Interviewer: A cysteine sits on a strand at this site on a bacterial PglD N-terminal domain-containing protein, the target of a 73-residue minibinder.

The target sequence is: MPTPYLGTDDAFEQLRESLPSCAALGIGKIGVQTPRLDLLDRLQSLGFRVPVVLAPGAICHEGVQTGDGTVVLDGAVVVIGSRLGRACIVNTNATVDHDCVLGDDVHIAPGATLSGGVEVGDHCMIGTGANLIQMVRICADCMIGAGATVVSDISMPGIYVGTPARRIA

The starting binder is: GSNAWYFAIFDPEKRILTVFVDEGETDVDEESYKIEDLIQKEANEMLKKMSKKATPEQVLAQWLRIVAKYTGQ

Here is the predicted structure of the unmutated complex.
Amino acid sequence: MPTPYLGTDDAFEQLRESLPSCAALGIGKIGVQTPRLDLLDRLQSLGFRVPVVLAPGAICHEGVQTGDGTVVLDGAVVVIGSRLGRACIVNTNATVDHDCVLGDDVHIAPGATLSGGVEVGDHCMIGTGANLIQMVRICADCMIGAGATVVSDISMPGIYVGTPARRIA
Amino acid sequence: GSNAWYFAIFDPEKRILTVFVDEGETDVDEESYKIEDLIQKEANEMLKKMSKKATPEQVLAQWLRIVAKYTGQ
Repeated sequence: MPTPYLGTDDAFEQLRESLPSCAALGIGKIGVQTPRLDLLDRLQSLGFRVPVVLAPGAICHEGVQTGDGTVVLDGAVVVIGSRLGRACIVNTNATVDHDCVLGDDVHIAPGATLSGGVEVGDHCMIGTGANLIQMVRICADCMIGAGATVVSDISMPGIYVGTPARRIA
Repeated sequence: GSNAWYFAIFDPEKRILTVFVDEGETDVDEESYKIEDLIQKEANEMLKKMSKKATPEQVLAQWLRIVAKYTGQ
């Protein structure tokens, strides 16, 4: 499986000879499939730091736990008690309210709102402007459509749309 | 193509930020390389204007604003 080319081991050693280099994972407009975790693992195995990056206009409460490679963009709010895995995206103006738990490689798209105590499994994409009510649990590998309202737990991977959200694939 | 995504590596000693593009299972197409070049050019201009005391995290945060503009955030 192809991965981004970062050079040979010799070229990598030259890149590492300076002060610790940092990397950031960008944002792509792709569904649930992204190479973000693979790239994160590769960069870290090569010695790069891939820290959490908070945009200047983001609000992330003190004590929120976040994994490496996670980015939080302008206008987003991540509230106390929440834990985010590796390589997540909390996109512009999204809200992750208190005590949420996000797995790895979760994308909370612009303007989406997670109410308190929401759990989201690995590789999920929560679409633009989607709303999840308090305490719902979403299993891994789900895509929640733009503007959808999730009012109950989701235990089967798939694509969910509408108000209330229903599985369509 | 539309599956392209971008990442960056920042060398704080040399103050060089290098932008990369990837499309996963497929070769990166010409449009995506053109977008990479645009992101790289704007990132270089951003670095010229930033304080030399900016931390790596501050540099990368500003870079994310650039990439969001080009990738349809």

How do they meet?

Designer: None of these binders has been made or assayed, so every structure and binding effect is a prediction. The binder's first strand runs alongside that cysteine, with Tyr6, Ala8 and Phe10 making backbone hydrogen bonds to the target's Gly26, Ala24 and Cys22. Its second helix covers the neighboring surface.

Interviewer: What does L60V do in that helix?

Designer: Predicted affinity is lower. The binder's Leu60 rests against the target's Cys22, Ala23, Ala24 and Val53, whereas valine reaches only Cys22 and Ala24. Binder Leu64 also loses target Leu73. The shorter side chain probably underfills this nonpolar patch, and the working design keeps leucine.

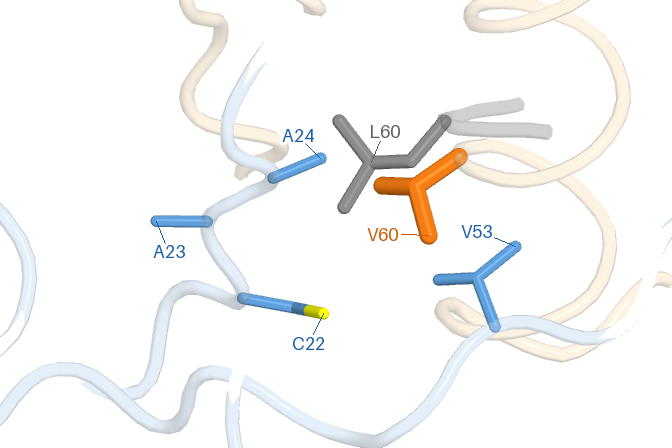
L60V, with the old side chain in gray, the new one in orange, and target Cys22, Ala23, Ala24 and Val53 in blue. Each close-up shows one of several predicted models, with close polar atoms joined by dashes; the discussion ignores those that don't recur across predictions.

Interviewer: And F7L, on the first strand?

Designer: It is predicted to be harmless. Binder Phe7 touches the target's Leu6 and Leu39, while leucine meets target Phe12 instead, and binder Trp5 trades target Leu39 for Ile30. These hydrophobic exchanges may roughly balance. Phenylalanine stays.

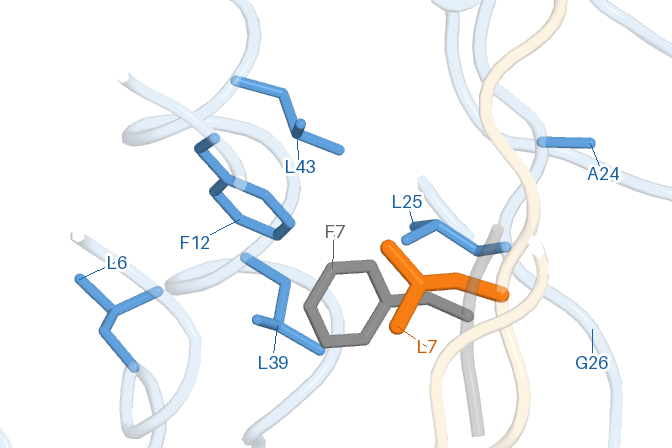
F7L among target Leu6, Phe12, Leu39 and Leu43.

Interviewer: What about I9E, further along?

Designer: The calculation disfavors it. Binder Ile9 lies against target Phe48. Glutamate keeps that contact, reaches target Leu15 and hydrogen bonds to target Ser21, but placing a charge among nonpolar side chains likely costs more than those additions repay. Isoleucine is retained.

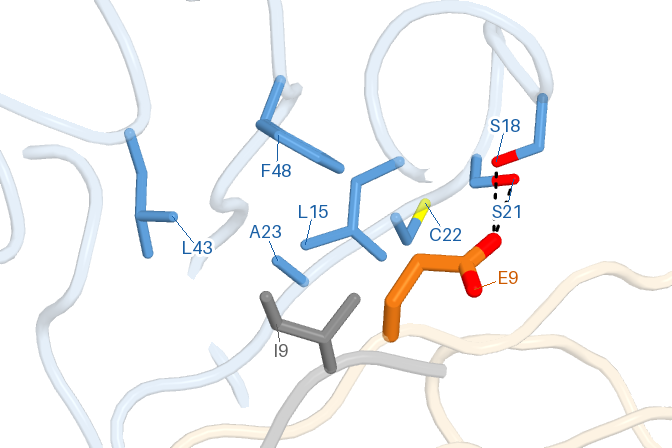
I9E with target Leu15, Ser21 and Phe48.

Interviewer: How does E13F fare in the following loop?

Designer: Predicted affinity is about the same. Neither side chain has a steady partner on the target, and although binder Gln73 picks up target Ile27, the edit is not kept.

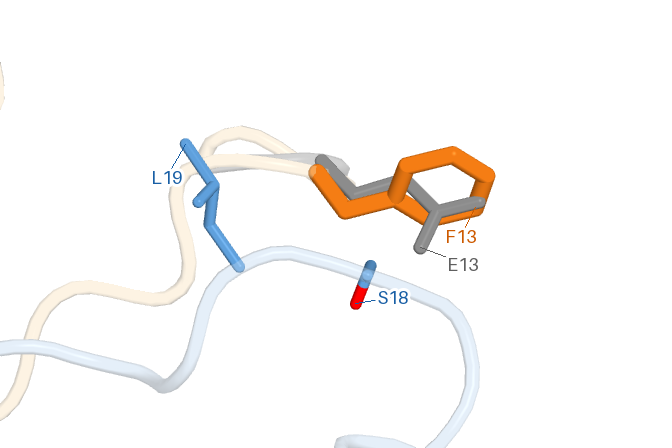
E13F shown with target Ser18 and Leu19.

Interviewer: Back in the second helix, what comes of L60F?

Designer: It is predicted to improve binding, and it joins the working design. Phenylalanine covers the same target residues as leucine: Cys22, Ala23, Ala24 and Val53. Elsewhere, binder Phe7 gains target Leu15 and Leu43, and binder Trp63 gains target Leu25. With valine below leucine and phenylalanine above it, this patch seems to reward a larger hydrophobic surface.

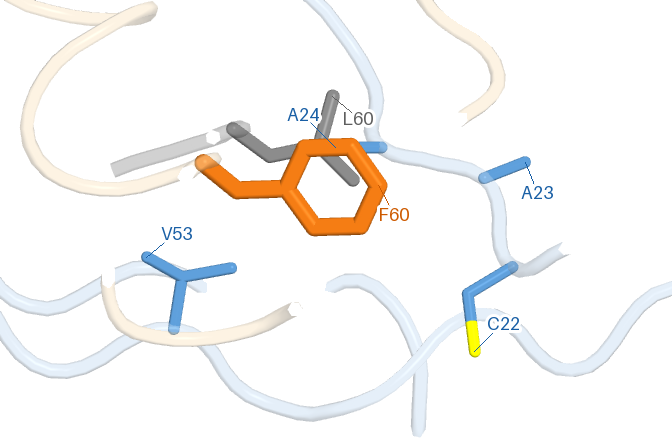
L60F against target Cys22, Ala23, Ala24 and Val53.

Interviewer: What does the loop edit D22E do?

Designer: The calculation is indifferent to it. Binder Asp22 forms a salt bridge with target Arg42, and the longer glutamate does too, so either reach appears adequate. Aspartate remains.

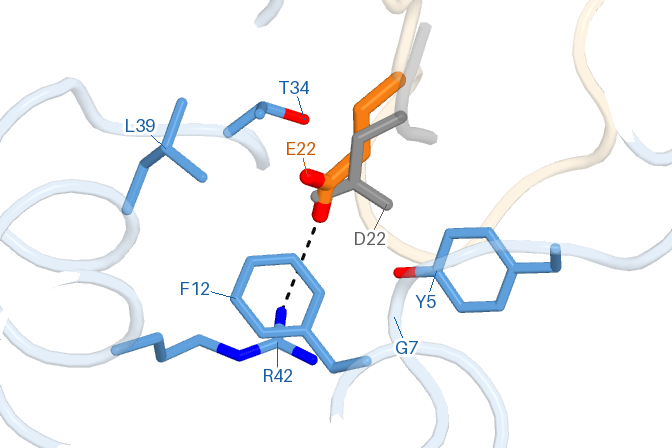
D22E near target Leu39 and Arg42.

Interviewer: And F20L, on the second strand?

Designer: Predicted binding hardly moves. Leucine preserves the contact that binder Phe20 makes with target Leu15 and adds target Leu6, while binder Phe7 loses target Phe12. The ring seems dispensable, but with no advantage to leucine it stays.

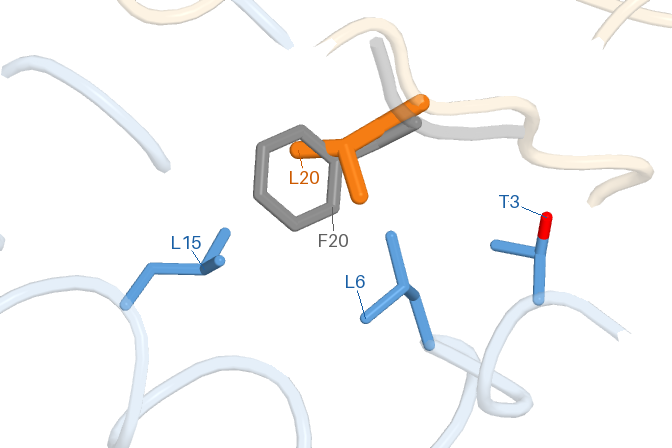
F20L with target Thr3, Leu6 and Leu15.

Interviewer: How does A61V turn out in the second helix?

Designer: It is predicted to impair binding. Binder Ala61 only grazes the target stretch from Val53 to Pro56, and valine presses against Ala55 and Pro56 there. Binder Glu57 gains a hydrogen bond to the backbone of target Leu54 but loses target Pro51, and binder Phe7 loses target Phe12. The added bulk may nudge the helix, and valine's branched side chain generally suits helices less well. Alanine is kept.

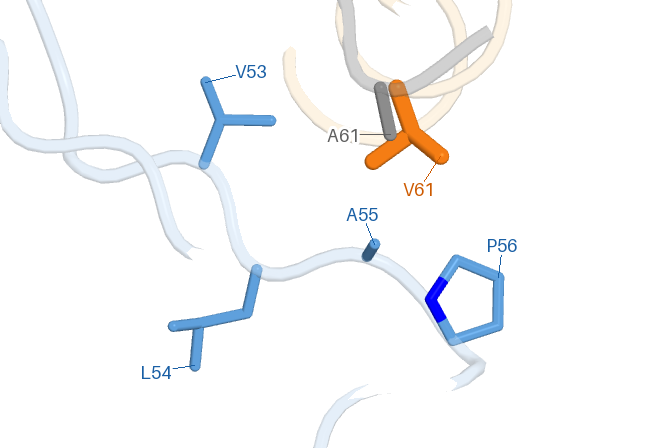
A61V facing target Val53, Leu54, Ala55 and Pro56.

Interviewer: What happens with W5L, just before the first strand?

Designer: Predicted affinity is higher, so the working design now carries W5L+L60F. Binder Trp5 touches the target's Thr34, Pro35 and Arg36 and hydrogen bonds to the Thr34 backbone. Leucine gives up Thr34, keeps Pro35 and Arg36, and adds target Gly26 and Leu39. Binder Asp22 also reaches Leu39, and binder Glu25 meets Pro35, though it comes near the like charge of target Asp38. The smaller side chain plausibly fits better between the target's strand and helix, enough to outweigh the lost hydrogen bond.

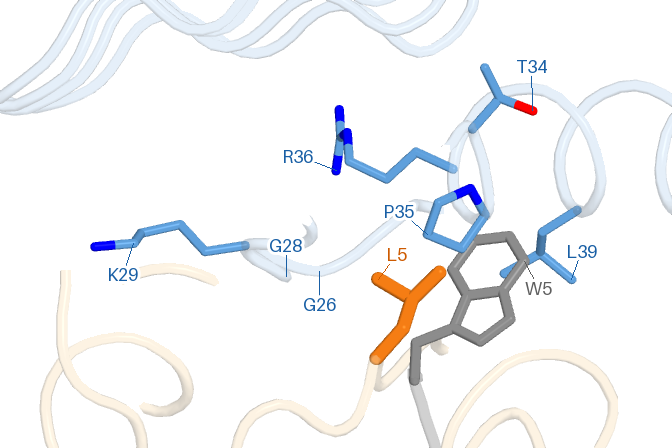
W5L among target Gly26, Thr34, Pro35, Arg36 and Leu39.

Interviewer: What about F10Y, opposite the target's cysteine?

Designer: It is neutral in the calculation. Tyrosine keeps the backbone hydrogen bond to target Cys22, which needs no side-chain hydroxyl. Binder Glu23 gains a contact with target Tyr5, but the edit is not adopted.

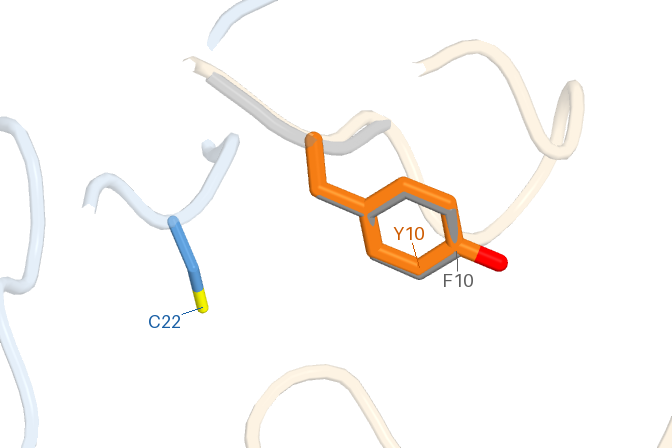
F10Y beside target Cys22, with the old binder laid onto the new pose.

Interviewer: And R65K, in the second helix?

Designer: Predicted affinity is essentially unchanged. Binder Arg65 leans on target Pro56 and forms a salt bridge with target Asp74. Lysine keeps only the bridge, while binder Phe7 gains target Leu6. Either positive side chain seems to serve, and arginine stays.

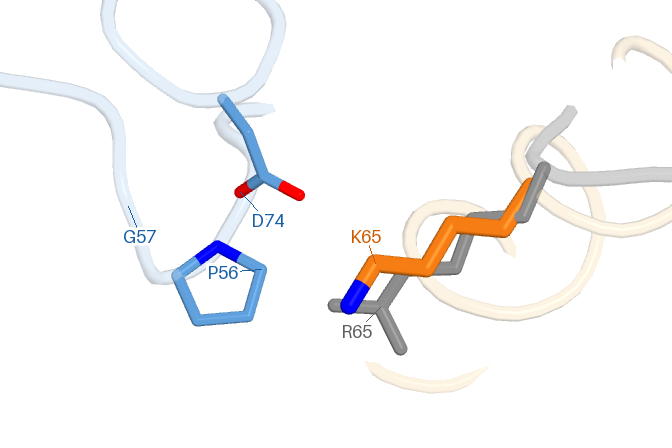
R65K with target Pro56, Gly57 and Asp74.

Interviewer: How does F10L compare with the working design?

Designer: It is predicted to be harmless, with no gain to carry forward. The backbone bond to target Cys22 persists, suggesting that strand pairing needs no aromatic ring here.

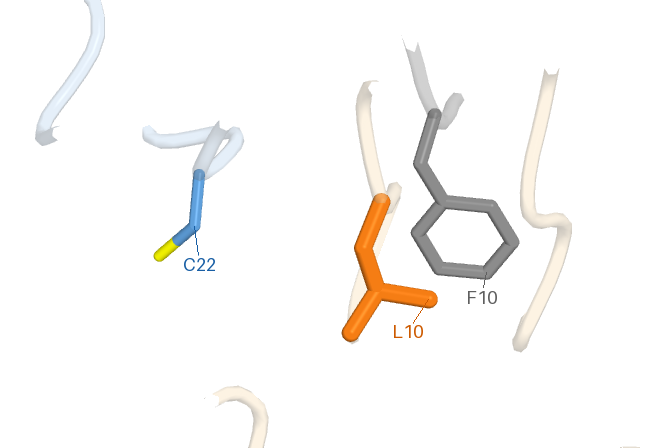
F10L next to target Cys22.

Interviewer: What does N3D do near the binder's amino terminus?

Designer: It makes little difference to predicted binding. Both side chains merely brush target Ile30. Binder Asp22 loses its bridge to target Arg42, while binder Glu25 leaves target Pro35 and the like-charged Asp38, so losses and relief may cancel. Asparagine remains.

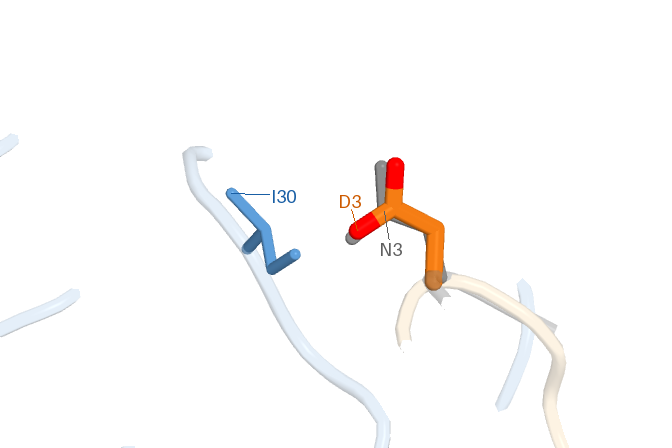
N3D near target Ile30, with the old binder superimposed on the new pose.

Interviewer: And D11N, on the first strand?

Designer: The calculation has no real preference. Binder Asp11 just skims target Ser21, and asparagine is similarly marginal against target Ser18 and Ser21. The charge seems to matter little, and aspartate stays.

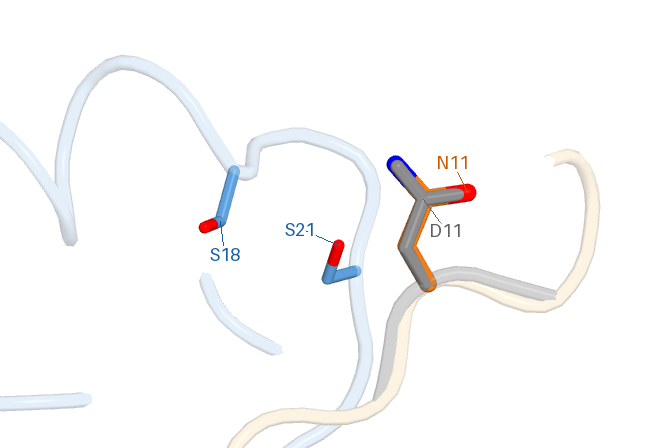
D11N with target Ser18 and Ser21, the old binder overlaid on the new pose.

Interviewer: What comes of the trial with F10D?

Designer: It is predicted to be very harmful. The binder takes a different pose, with the backbone at this position bonding to target Pro20 instead of Cys22. Phenylalanine, tyrosine and leucine all support the original pairing, so aspartate's charge and poor fit to strands are plausible causes. The working design keeps Phe10.

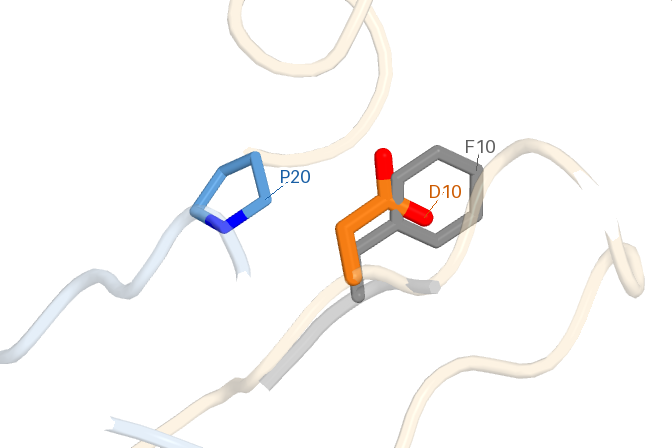
F10D beside target Pro20, with the old binder laid onto the new pose.

Interviewer: How does F7Y fare?

Designer: Predicted affinity holds about level. Tyrosine keeps binder Phe7's contacts with target Leu39 and Leu43 and adds target Phe12, while binder Glu25 loses target Pro35. There seems to be room for the hydroxyl but no reward for it, so phenylalanine stays.

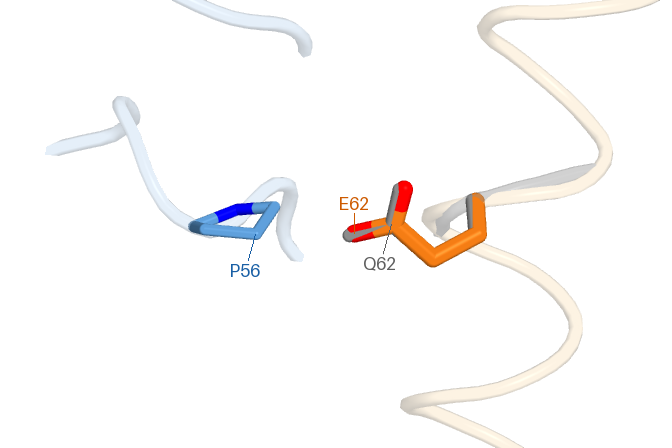
F7Y among target Phe12, Leu39 and Leu43, with the old binder overlaid on the new pose.

Interviewer: And Q62E, in the second helix?

Designer: That edit is predicted to be neutral. Glutamine and glutamate alike make only glancing contact with target Pro56, which may explain why the charge is tolerated. Binder Phe20 gains target Ala11 and binder Glu23 hydrogen bonds to target Thr8, without evident benefit. Glutamine is retained.

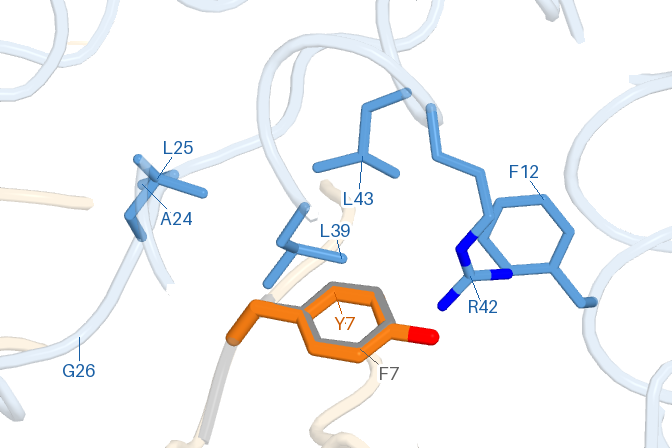
Q62E near target Pro56, with the old binder superimposed on the new pose.

Interviewer: Which design ranks highest overall?

Designer: The one carrying W5L+L60F, with a confidently modelled interface and a predicted affinity far higher than the starting binder's.

Its sequence is: GSNALYFAIFDPEKRILTVFVDEGETDVDEESYKIEDLIQKEANEMLKKMSKKATPEQVFAQWLRIVAKYTGQ

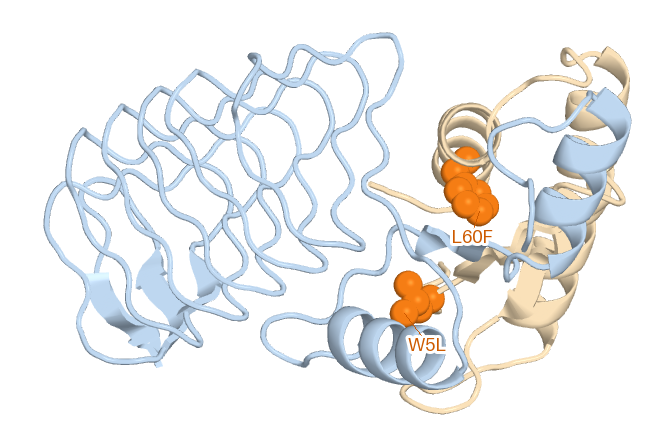
The whole final complex, with the target in pale blue, the binder in pale orange and the W5L+L60F side chains as orange spheres.

Interviewer: So what does this target want from a binder?

Designer: The predictions favor a strand paired through binder positions 6, 8 and 10 with the target's Gly26, Ala24 and Cys22, flanked by hydrophobic side chains of fitting size. They prefer leucine to tryptophan at binder position 5, against target Pro35 and Leu39, and phenylalanine to smaller residues at 60, over target Cys22 to Ala24 and Val53. Binder positions 7 and 10 accept phenylalanine, tyrosine or leucine, and isoleucine at 9 suits target Phe48. Binder Trp63 and Leu64 extend the nonpolar surface, though no trial varies them. At the edges, either acid at binder position 22 pairs with target Arg42, and arginine or lysine at 65 pairs with target Asp74. The predictions argue against valine at binder positions 60 or 61, glutamate at 9 and, most strongly, aspartate at 10.